# Substitutions in an antibody Fv directed against Cas2

The target was the bacterial CRISPR-associated endoribonuclease Cas2.

Target sequence: MRGKPLRYVICYDIPDDKRRIKVARCLDGYGDRVQFSVFEALIDNTLMERLAGELEELIDEAEDSVRIYPMCSSCAAKVRKLGVMQPGPEVGEEIVFIV

Starting Fv, numbered sequentially along each chain: VH: EVQLVQSGAEVKKPGESLKISCKGSGYTFTNFLIAWVRQMPGKGLEWMGMIDPLDSSIRYSPSFQGQVTISADKSITTAYLQWSSLKASDTAMYYCARVPPSVSSIYDYWGQGTLVTVSS VL: DIVMTQTPLSSPVTLGQPASISCRSSQSLVDKFGRNLLSWLQQRPGQPPRLLIYKASTRASGVPDRFSGSGAGTDFTLKISRVEAEDVGVYYCMQVLQYPHTFGGGTKVEIK

Predicted structure:
């Protein structure tokens, strides 16, 4: 089964309530919600292509948008988190604020 | 592989009840709607209505409102069409079809059909 | 309800010759994004319907390119460039712009 896993950030803007619920449920099967319309998934390319295909079947191409950002491991380590109660990096890692 | 498998043919008498089924497989059942379509012998296609299995919301054609009941059981990925009291005029082939939630409403997969014969 | 009118009712054709089927709707099938919400279905003898064309002109997966859809607004056409034996059946147009979804009366394509 494929290449090594990457961390993906999946963001969406879906005005229709029913389609939005279906997209969120689909994403719950692959990763974790980190903000209202933002998920993160640690998955390989095979699972990402499957996810992308499922999302394409759920959205309306004229109204909805979804963005999928792959992060390399070094970039994922540099994520800054401000304000929110979400868990940080793995236990024991420092969180540094720059602002 | 996406499949819609319908229950077998039925021979009934007027006044009897009937519930026919459409089982979806190969996809996430609650992501798609299921539509029911009637085809009377030698006639064209008629839209009866559709159900969203996610929340059980239903839309009926005005021609069939109050004549049939559409339902679904998402735990067994199955949609249903039922009559409380069949009439001879209900003799027809009944199809189910899968419909994506997009407004473009494509009917991409169809069941094999269930022949219902109602005769005295 | 949107009324869908198909012509002809029957289209006998010689193998290898083209066929053309017309569908007219009682009102425009254009949605607020400019899409024509008209589908074409094929029903071979003894089989369930099969999606051929959606959004007036987009072929469904696995549909041969001898099938093409055209038209906009209220007037739509399905063309089969070279009819094959397996194309025998009844063809339906279907509008999906508004509820109830409605079908044309069907056009029977047969080999003469």
């Amino acid at each position: 089964m494929r290449g090594k896993p990457l961390r993906y950030v999946i963001c969406y803007d879906i005005p229709d309530d029913k389609r939005r619920i279906k997209v969120a449920r689909c994403l719950d099967g692959y990763g974790d919600r980190v903000q209202f319309s933002v998920f993160e998934a640690l998955i390989d390319n095979t699972l990402m292509e499957r996810l992308a295909g499922e999302l394409e079947e759920l959205i309306d191409e004229a109204e909805d948008s979804v963005r999928i950002y792959p992060m390399c491991s070094s970039c994922a380590a540099k994520v800054r988190k401000l304000g929110v109660m979400q868990p940080g990096p793995e236990v024991g890692e420092e969180i540094v604020f720059i602002v | 592989e996406v499949q819609l498998v319908q229950s077998g043919a039925e021979v009934k008498k007027p006044g009897e009840s009937l519930k026919i089924s459409c089982k979806g497989s190969g996809y996430t059942f609650t992501n798609f709607l299921i539509a029911w379509v009637r085809q009377m012998p030698g006639k064209g296609l008629e839209w009866m209505g559709m159900i969203d299995p996610l929340d059980s919301s239903i839309r009926y054609s005005p021609s069939f409102q109050g004549q049939v009941t559409i339902s679904a059981d998402k735990s067994i990925t199955t949609a249903y069409l039922q009559w409380s009291s069949l009439k001879a005029s209900d003799t027809a082939m009944y199809y189910c079809a899968r419909v994506p939630p997009s407004v473009s409403s494509i009917y991409d997969y169809w069941g094999q059909g269930t022949l219902v014969t109602v005769s005295s | 309800d949107i009324v869908m009118t198909q012509t002809p009712l029957s289209s006998p054709v010689t193998l290898g010759q083209p066929a053309s089927i017309s569908c007219r709707s009682s009102q425009s099938l254009v949605d607020k994004f400019g899409r024509n919400l008209l589908s074409w279905l094929q029903q071979r003898p003894g089989q369930p319907p099969r999606l051929l064309i959606y959004k007036a002109s987009t072929r469904a997966s696995g549909v041969p390119d001898r099938f093409s859809g055209s038209g906009a607004g209220t007037d739509f056409t399905l063309k089969i460039s070279r009819v094959e034996a397996e194309d025998v059946g009844v063809y339906y147009c279907m509008q999906v712009l508004q509820y109830p979804h409605t079908f044309g009366g069907g056009t029977k394509v047969e080999i003469k």

All structures and changes in binding described here were predicted by computation, and none was measured.

## Heavy-chain R98H

Relative to the starting design, which served as the first parent, heavy-chain R98H greatly weakened the predicted association with the target. Arg98 in CDR-H3 had formed a salt bridge with target Glu57, and the variant could not be placed reliably. Histidine, shorter and mostly uncharged, probably could not maintain that pairing.

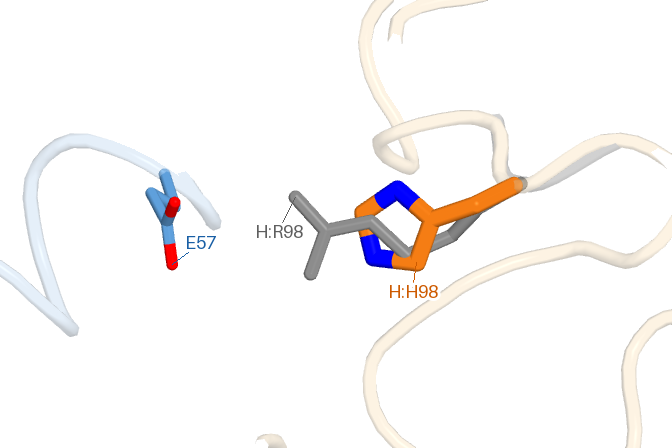
Heavy-chain R98H laid onto the parent's pose beside target Glu57, with the old side chain gray, the new one orange and the target blue. Dashes in these pictures mark polar contacts in a single prediction; the text goes by what most predictions agree on, which may be fewer bonds.

## Heavy-chain P101I

The design with heavy-chain P101I was a much weaker predicted hit than the parent. Pro101 in CDR-H3 had rested against target Arg19, Lys22 and Leu58, whereas no dependable pose emerged with isoleucine. Since both residues are nonpolar, the compact ring or backbone constraint of proline may have been what mattered.

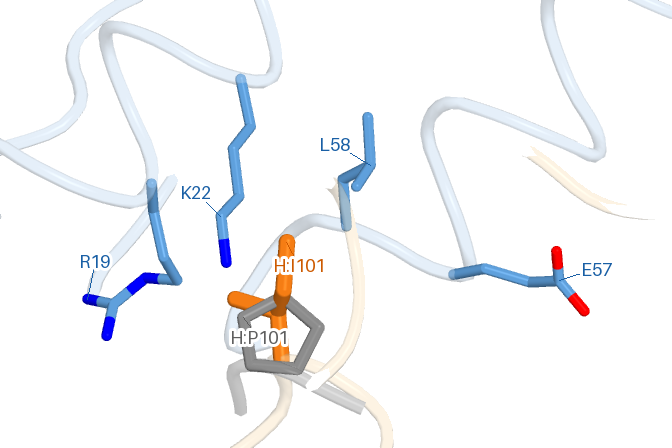
Heavy-chain P101I laid onto the parent's pose, with target Arg19, Lys22, Glu57 and Leu58.

## Heavy-chain D52Q and light-chain F33V

The effect of heavy-chain D52Q with light-chain F33V on predicted binding was detrimental. Asp52 in CDR-H2 had bridged target Lys18 and Lys22, while Phe33 in CDR-L1 had lain against target Ala62 and Glu63. The new contacts were uncertain, and the loss of charge, of aromatic surface or of both could have been responsible.

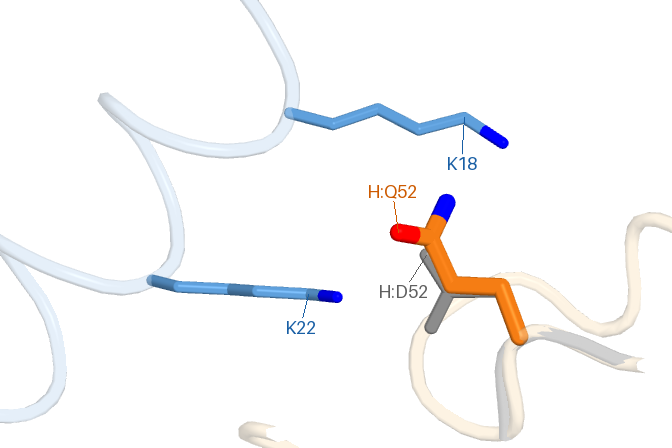
Heavy-chain D52Q superimposed on the parent's pose, with target Lys18 and Lys22.

## Heavy-chain D52Y and light-chain F33Y

When the binder took on heavy-chain D52Y and light-chain F33Y, its predicted engagement was severely impaired, and its placement became unclear. Tyrosine conserved the light-chain ring beside target Ala62 and Glu63, so the likelier cause was the heavy-chain change, which put a bulky neutral residue where an acid had paired with two target lysines.

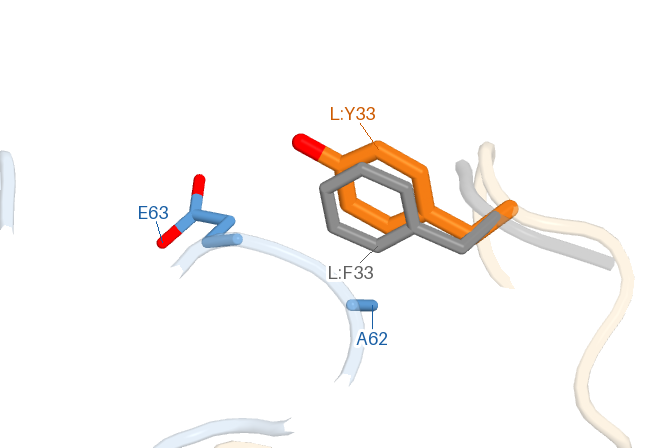
Light-chain F33Y superimposed on the parent's pose, with target Ala62 and Glu63.

## Heavy-chain T30E and light-chain F33Y

Relative to the parent, heavy-chain T30E with light-chain F33Y greatly strengthened the predicted association, and this design became the parent. Thr30 in CDR-H1 had only grazed target Lys22 and Arg25, whereas Glu30 formed a salt bridge with Arg25. Light-chain Tyr33 retained the ring's packing and added a hydrogen bond to target Glu63. Heavy-chain Asn31 also gained contact with target Lys22, while heavy-chain Leu54 lost contact with Arg25.

Either new polar interaction could have contributed. The presence of F33Y here further implicated D52Y in the preceding result.

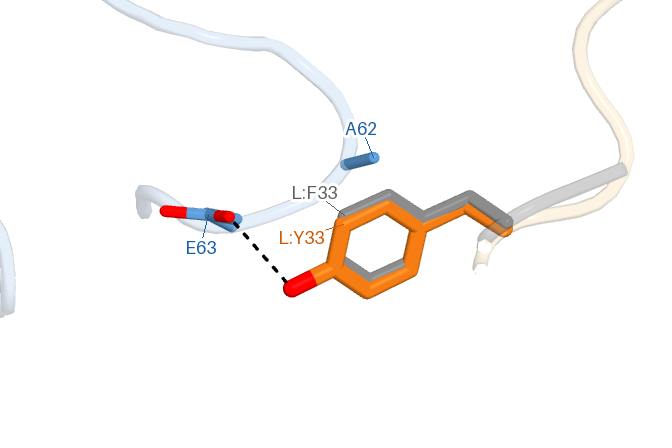
Light-chain F33Y with target Ala62 and Glu63.

## Heavy-chain L54W and S57W

The design with heavy-chain L54W and S57W, both in CDR-H2, was a weaker predicted hit than the parent. Trp54 kept leucine's contacts with target Ile21 and Lys22 and also reached Lys18. Trp57, however, merely brushed Lys18, to which serine had been hydrogen-bonded. The added bulk apparently did not compensate for that bond.

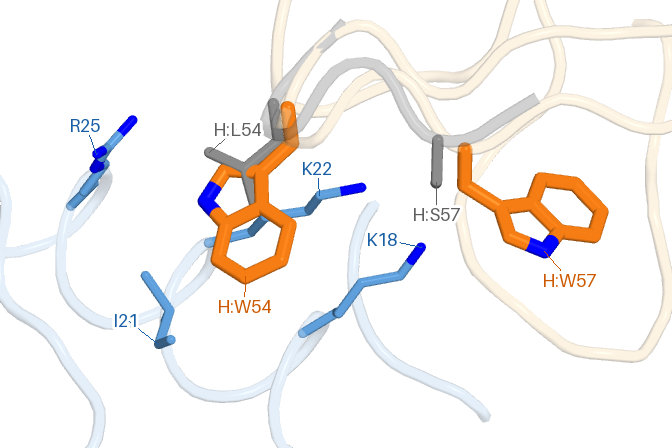
Heavy-chain L54W and S57W with target Lys18, Ile21, Lys22 and Arg25.

## Heavy-chain D52T and light-chain K55G

The effect of heavy-chain D52T with light-chain K55G on computed binding was strongly detrimental, and no reliable complex was obtained. The pair removed the acid serving target Lys18 and Lys22 and the CDR-L2 lysine that had bridged to target Glu61. Charge pairing was presumably lost on both chains.

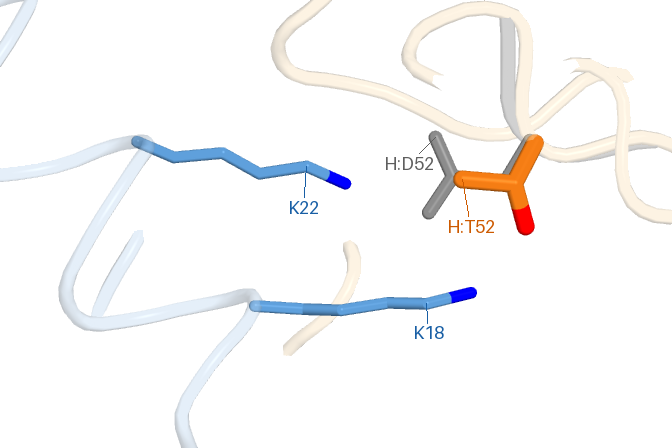
Heavy-chain D52T laid onto the parent's pose, with target Lys18 and Lys22.

## Heavy-chain S102I and light-chain K32L

With heavy-chain S102I and light-chain K32L, the binder's expected engagement was severely impaired. Ser102 in CDR-H3 had been packed against and hydrogen-bonded to target Asp60, while Lys32 in CDR-L1 had only marginal contact with target Glu63 in this parent. The variant's pose was unresolved, but replacing a small hydroxyl-bearing residue with a branched hydrocarbon beside Asp60 was a plausible cost.

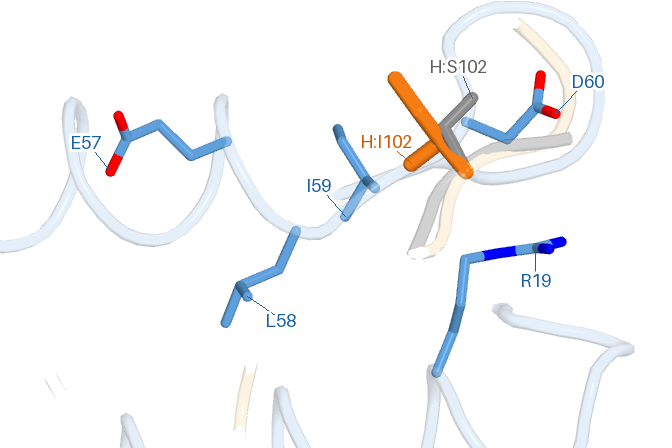
Heavy-chain S102I laid onto the parent's pose, with target Arg19 and Glu57 through Asp60.

## Heavy-chain L54W

Relative to the parent, heavy-chain L54W alone weakened the predicted association. Tryptophan added target Arg25 to leucine's contacts with Ile21 and Lys22, and heavy-chain Asn31 gained a backbone hydrogen bond to target Lys22. These gains did not explain the decline, although the design showed that L54W was unfavorable even without S57W.

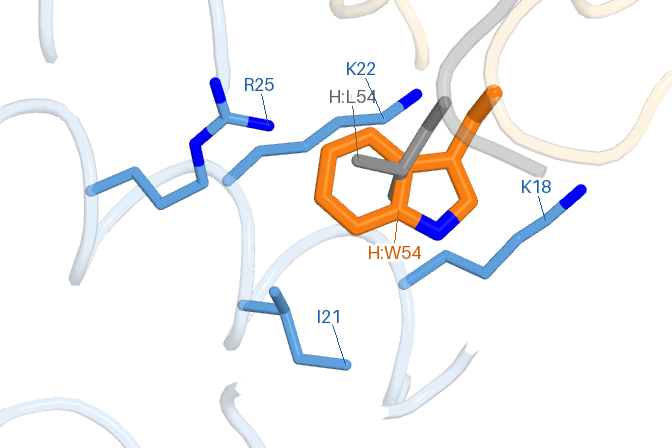
Heavy-chain L54W with target Lys18, Ile21, Lys22 and Arg25.

## Heavy-chain V103K

The design with heavy-chain V103K was a stronger predicted hit than the parent and replaced it. Lys103 in CDR-H3 preserved valine's backbone hydrogen bond to target Asp60 while adding packing and a salt bridge with target Glu63. A long, positively charged side chain appeared well suited to this acidic target loop.

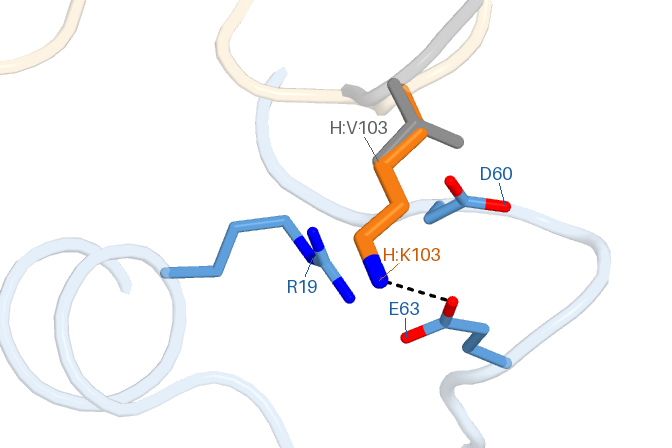
Heavy-chain V103K with target Arg19, Asp60 and Glu63.

## Heavy-chain L33F and L54F

The effect of heavy-chain L33F with L54F on predicted binding was neutral, and the parent was retained. Leu33 in CDR-H1 had skimmed target Lys22, and its replacement made no consistent contact. Phe54 lay against target Ile21, Lys22 and Arg25, where leucine had met Lys18, Ile21 and Lys22. Target Lys22 gained a backbone hydrogen bond with heavy-chain Asn31 but lost contact with heavy-chain Pro101, so gains and losses may have cancelled.

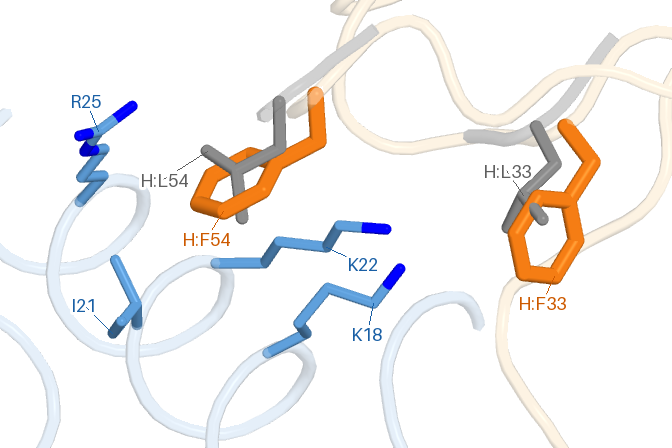
Heavy-chain L54F and L33F with target Lys18, Ile21, Lys22 and Arg25.

## Heavy-chain L54P and P100K

When the binder took on heavy-chain L54P and P100K, its modelled engagement was severely impaired. Pro54 gave up leucine's packing and kept only glancing contacts with target Lys22 and Arg25. In CDR-H3, Lys100 settled against target Glu57, which proline had scarcely reached, and heavy-chain Glu30 and Asn31 gained hydrogen bonds to the target. The lost packing, or strain from proline in CDR-H2, probably outweighed these additions.

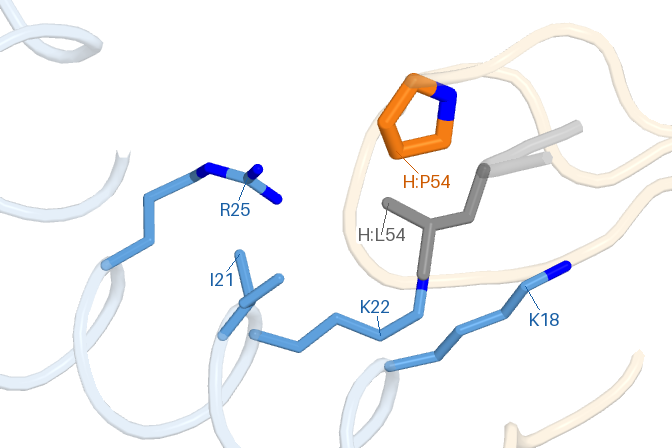
Heavy-chain L54P with target Lys18, Ile21, Lys22 and Arg25.

## Heavy-chain N31L and P100R

Relative to the parent, heavy-chain N31L with P100R strengthened the predicted association, and both were carried forward. Leu31 in CDR-H1 extended asparagine's contacts with target Lys22 and Leu58 to include Arg25 and Cys26. Arg100 turned proline's marginal contact with target Glu57 into packing, though without a salt bridge. Broader nonpolar coverage and positive charge near an acid were both plausible benefits, but they were not tested separately.

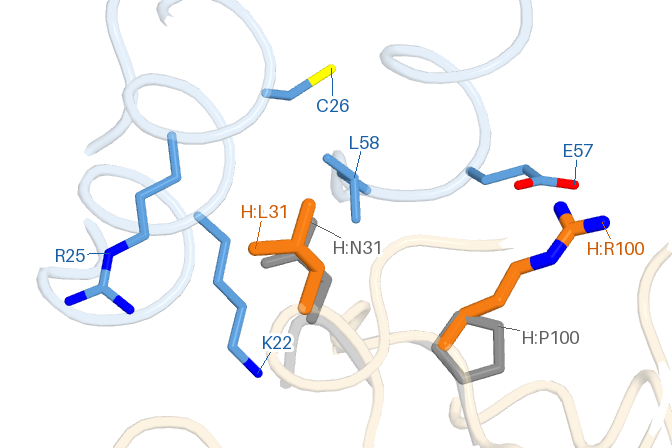
Heavy-chain N31L and P100R with target Lys22, Arg25, Cys26, Glu57 and Leu58.

## Heavy-chain D52L and R100E

The design with heavy-chain D52L and R100E was a much weaker predicted hit than the parent and had no well-defined pose. Leucine could not reproduce the salt bridges to target Lys18 and Lys22, and glutamate in place of Arg100 may have repelled target Glu57.

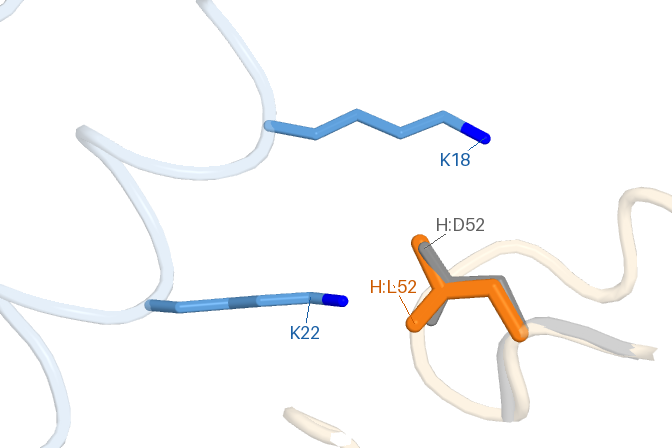
Heavy-chain D52L superimposed on the parent's pose, with target Lys18 and Lys22.

## Heavy-chain L31Q

The effect of heavy-chain L31Q on predicted binding was strongly detrimental. Leu31 had covered target Lys22, Arg25, Cys26 and Leu58, and the glutamine variant could not be positioned with confidence. This suggested a preference for nonpolar packing, although the shorter, polar asparagine had been accommodated earlier, so length or shape probably mattered too.

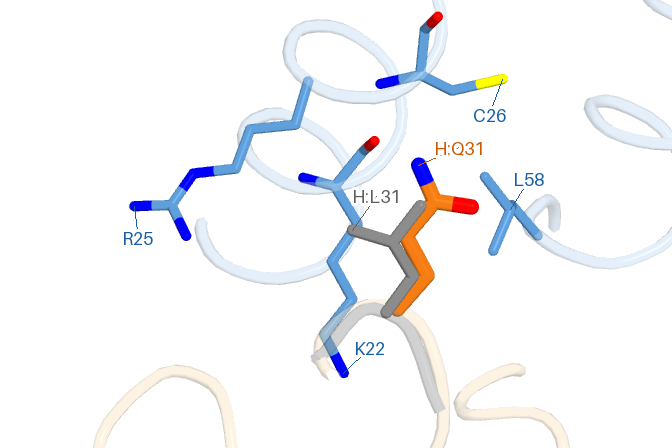
Heavy-chain L31Q laid onto the parent's pose, with target Lys22, Arg25, Cys26 and Leu58.

## Heavy-chain L31A and D52G

With heavy-chain L31A and D52G, the binder's expected engagement was severely impaired, and its orientation was uncertain. Alanine removed most of the side chain that had reached target Cys26 and Leu58, and glycine removed the carboxylate paired with target Lys18 and Lys22. Either truncation might have sufficed.

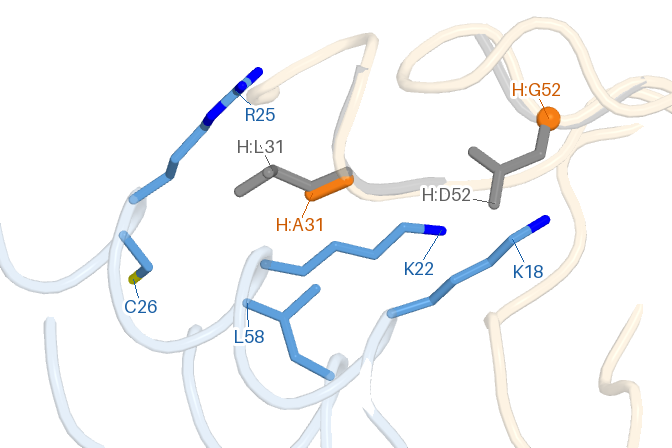
Heavy-chain L31A and D52G laid onto the parent's pose, with target Lys18, Lys22, Arg25, Cys26 and Leu58.

## Heavy-chain S102G and light-chain R35K

Relative to the parent, heavy-chain S102G with light-chain R35K weakened the predicted association. Gly102 lost serine's hydrogen bond to target Asp60 and made only faint contacts. Arg35 in CDR-L1 had bridged target Asp60 and Glu61 and rested on Ala62, whereas lysine found no steady partner. Holding those contacts seemed to require arginine's reach and broad guanidinium group as well as its charge.

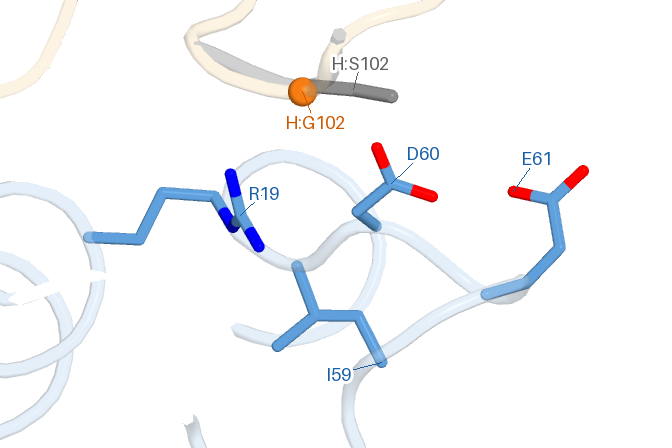
Heavy-chain S102G with target Arg19, Ile59, Asp60 and Glu61.

## Heavy-chain L54E and light-chain R35Q

The design with heavy-chain L54E and light-chain R35Q was a weaker predicted hit than the parent. Heavy-chain Glu54 traded packing against target Ile21 and Lys22 for a salt bridge with Arg25, while heavy-chain Asp52 lost its bridge to target Lys18. Light-chain Gln35 only grazed target Ala62, forfeiting the bridges to Asp60 and Glu61. The new ion pair apparently could not offset these losses.

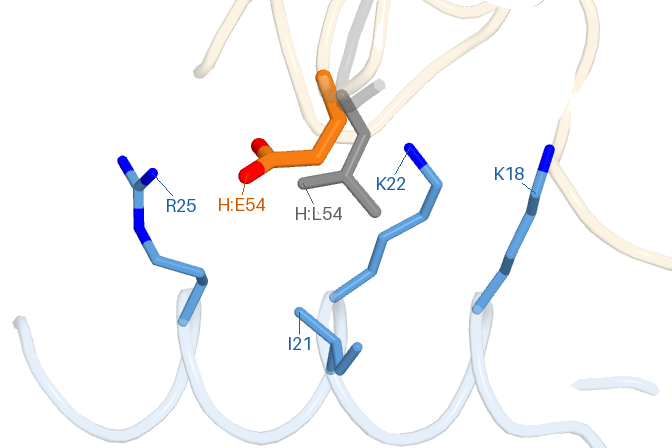
Heavy-chain L54E with target Lys18, Ile21, Lys22 and Arg25.

## Heavy-chain T30E, N31L, P100R and V103K with light-chain F33Y

The best design overall combined these five substitutions. It had a confidently modelled interface, and its predicted binding was far better than that of the starting Fv.

Final sequence: VH: EVQLVQSGAEVKKPGESLKISCKGSGYTFELFLIAWVRQMPGKGLEWMGMIDPLDSSIRYSPSFQGQVTISADKSITTAYLQWSSLKASDTAMYYCARVRPSKSSIYDYWGQGTLVTVSS VL: DIVMTQTPLSSPVTLGQPASISCRSSQSLVDKYGRNLLSWLQQRPGQPPRLLIYKASTRASGVPDRFSGSGAGTDFTLKISRVEAEDVGVYYCMQVLQYPHTFGGGTKVEIK

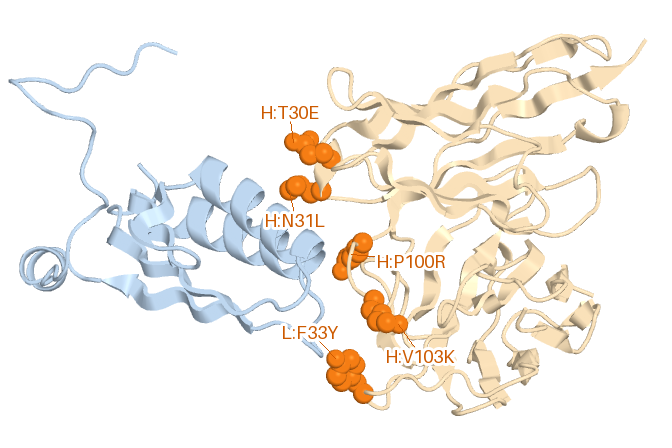
The whole final complex, with the target pale blue, the binder pale orange and the side chains that differ from the start as orange spheres.

## What the predictions favored for Cas2

Against the basic target helix bearing Lys18, Lys22 and Arg25, the predictions favored acids alongside moderately sized nonpolar residues. On the heavy chain, Asp52 and Asp55 supplied salt bridges, Ser57 a hydrogen bond, and Leu31 and Leu54 packing. Every design lacking Asp52 fared worse, although each carried a second substitution. Heavy-chain Glu30 fitted this pattern, but its bridge to target Arg25 was not evident in the final complex.

Along the largely acidic target stretch from Glu57 to Glu63, they favored basic residues and hydrogen-bond donors: heavy-chain Arg98, Arg100, Ser102 and Lys103, and light-chain Tyr33, Arg35 and Lys55. Of Lys103's contacts, only the backbone hydrogen bond remained evident in the final complex. Heavy-chain Phe32 and Pro101 provided packing around target Leu58.

The predictions argued most directly against histidine at heavy-chain position 98, isoleucine at 101, glutamine at 31 and tryptophan at 54. Paired substitutions also counted against proline at heavy-chain position 54, replacing heavy-chain Ser102 or light-chain Arg35, and giving up established salt bridges for new contacts.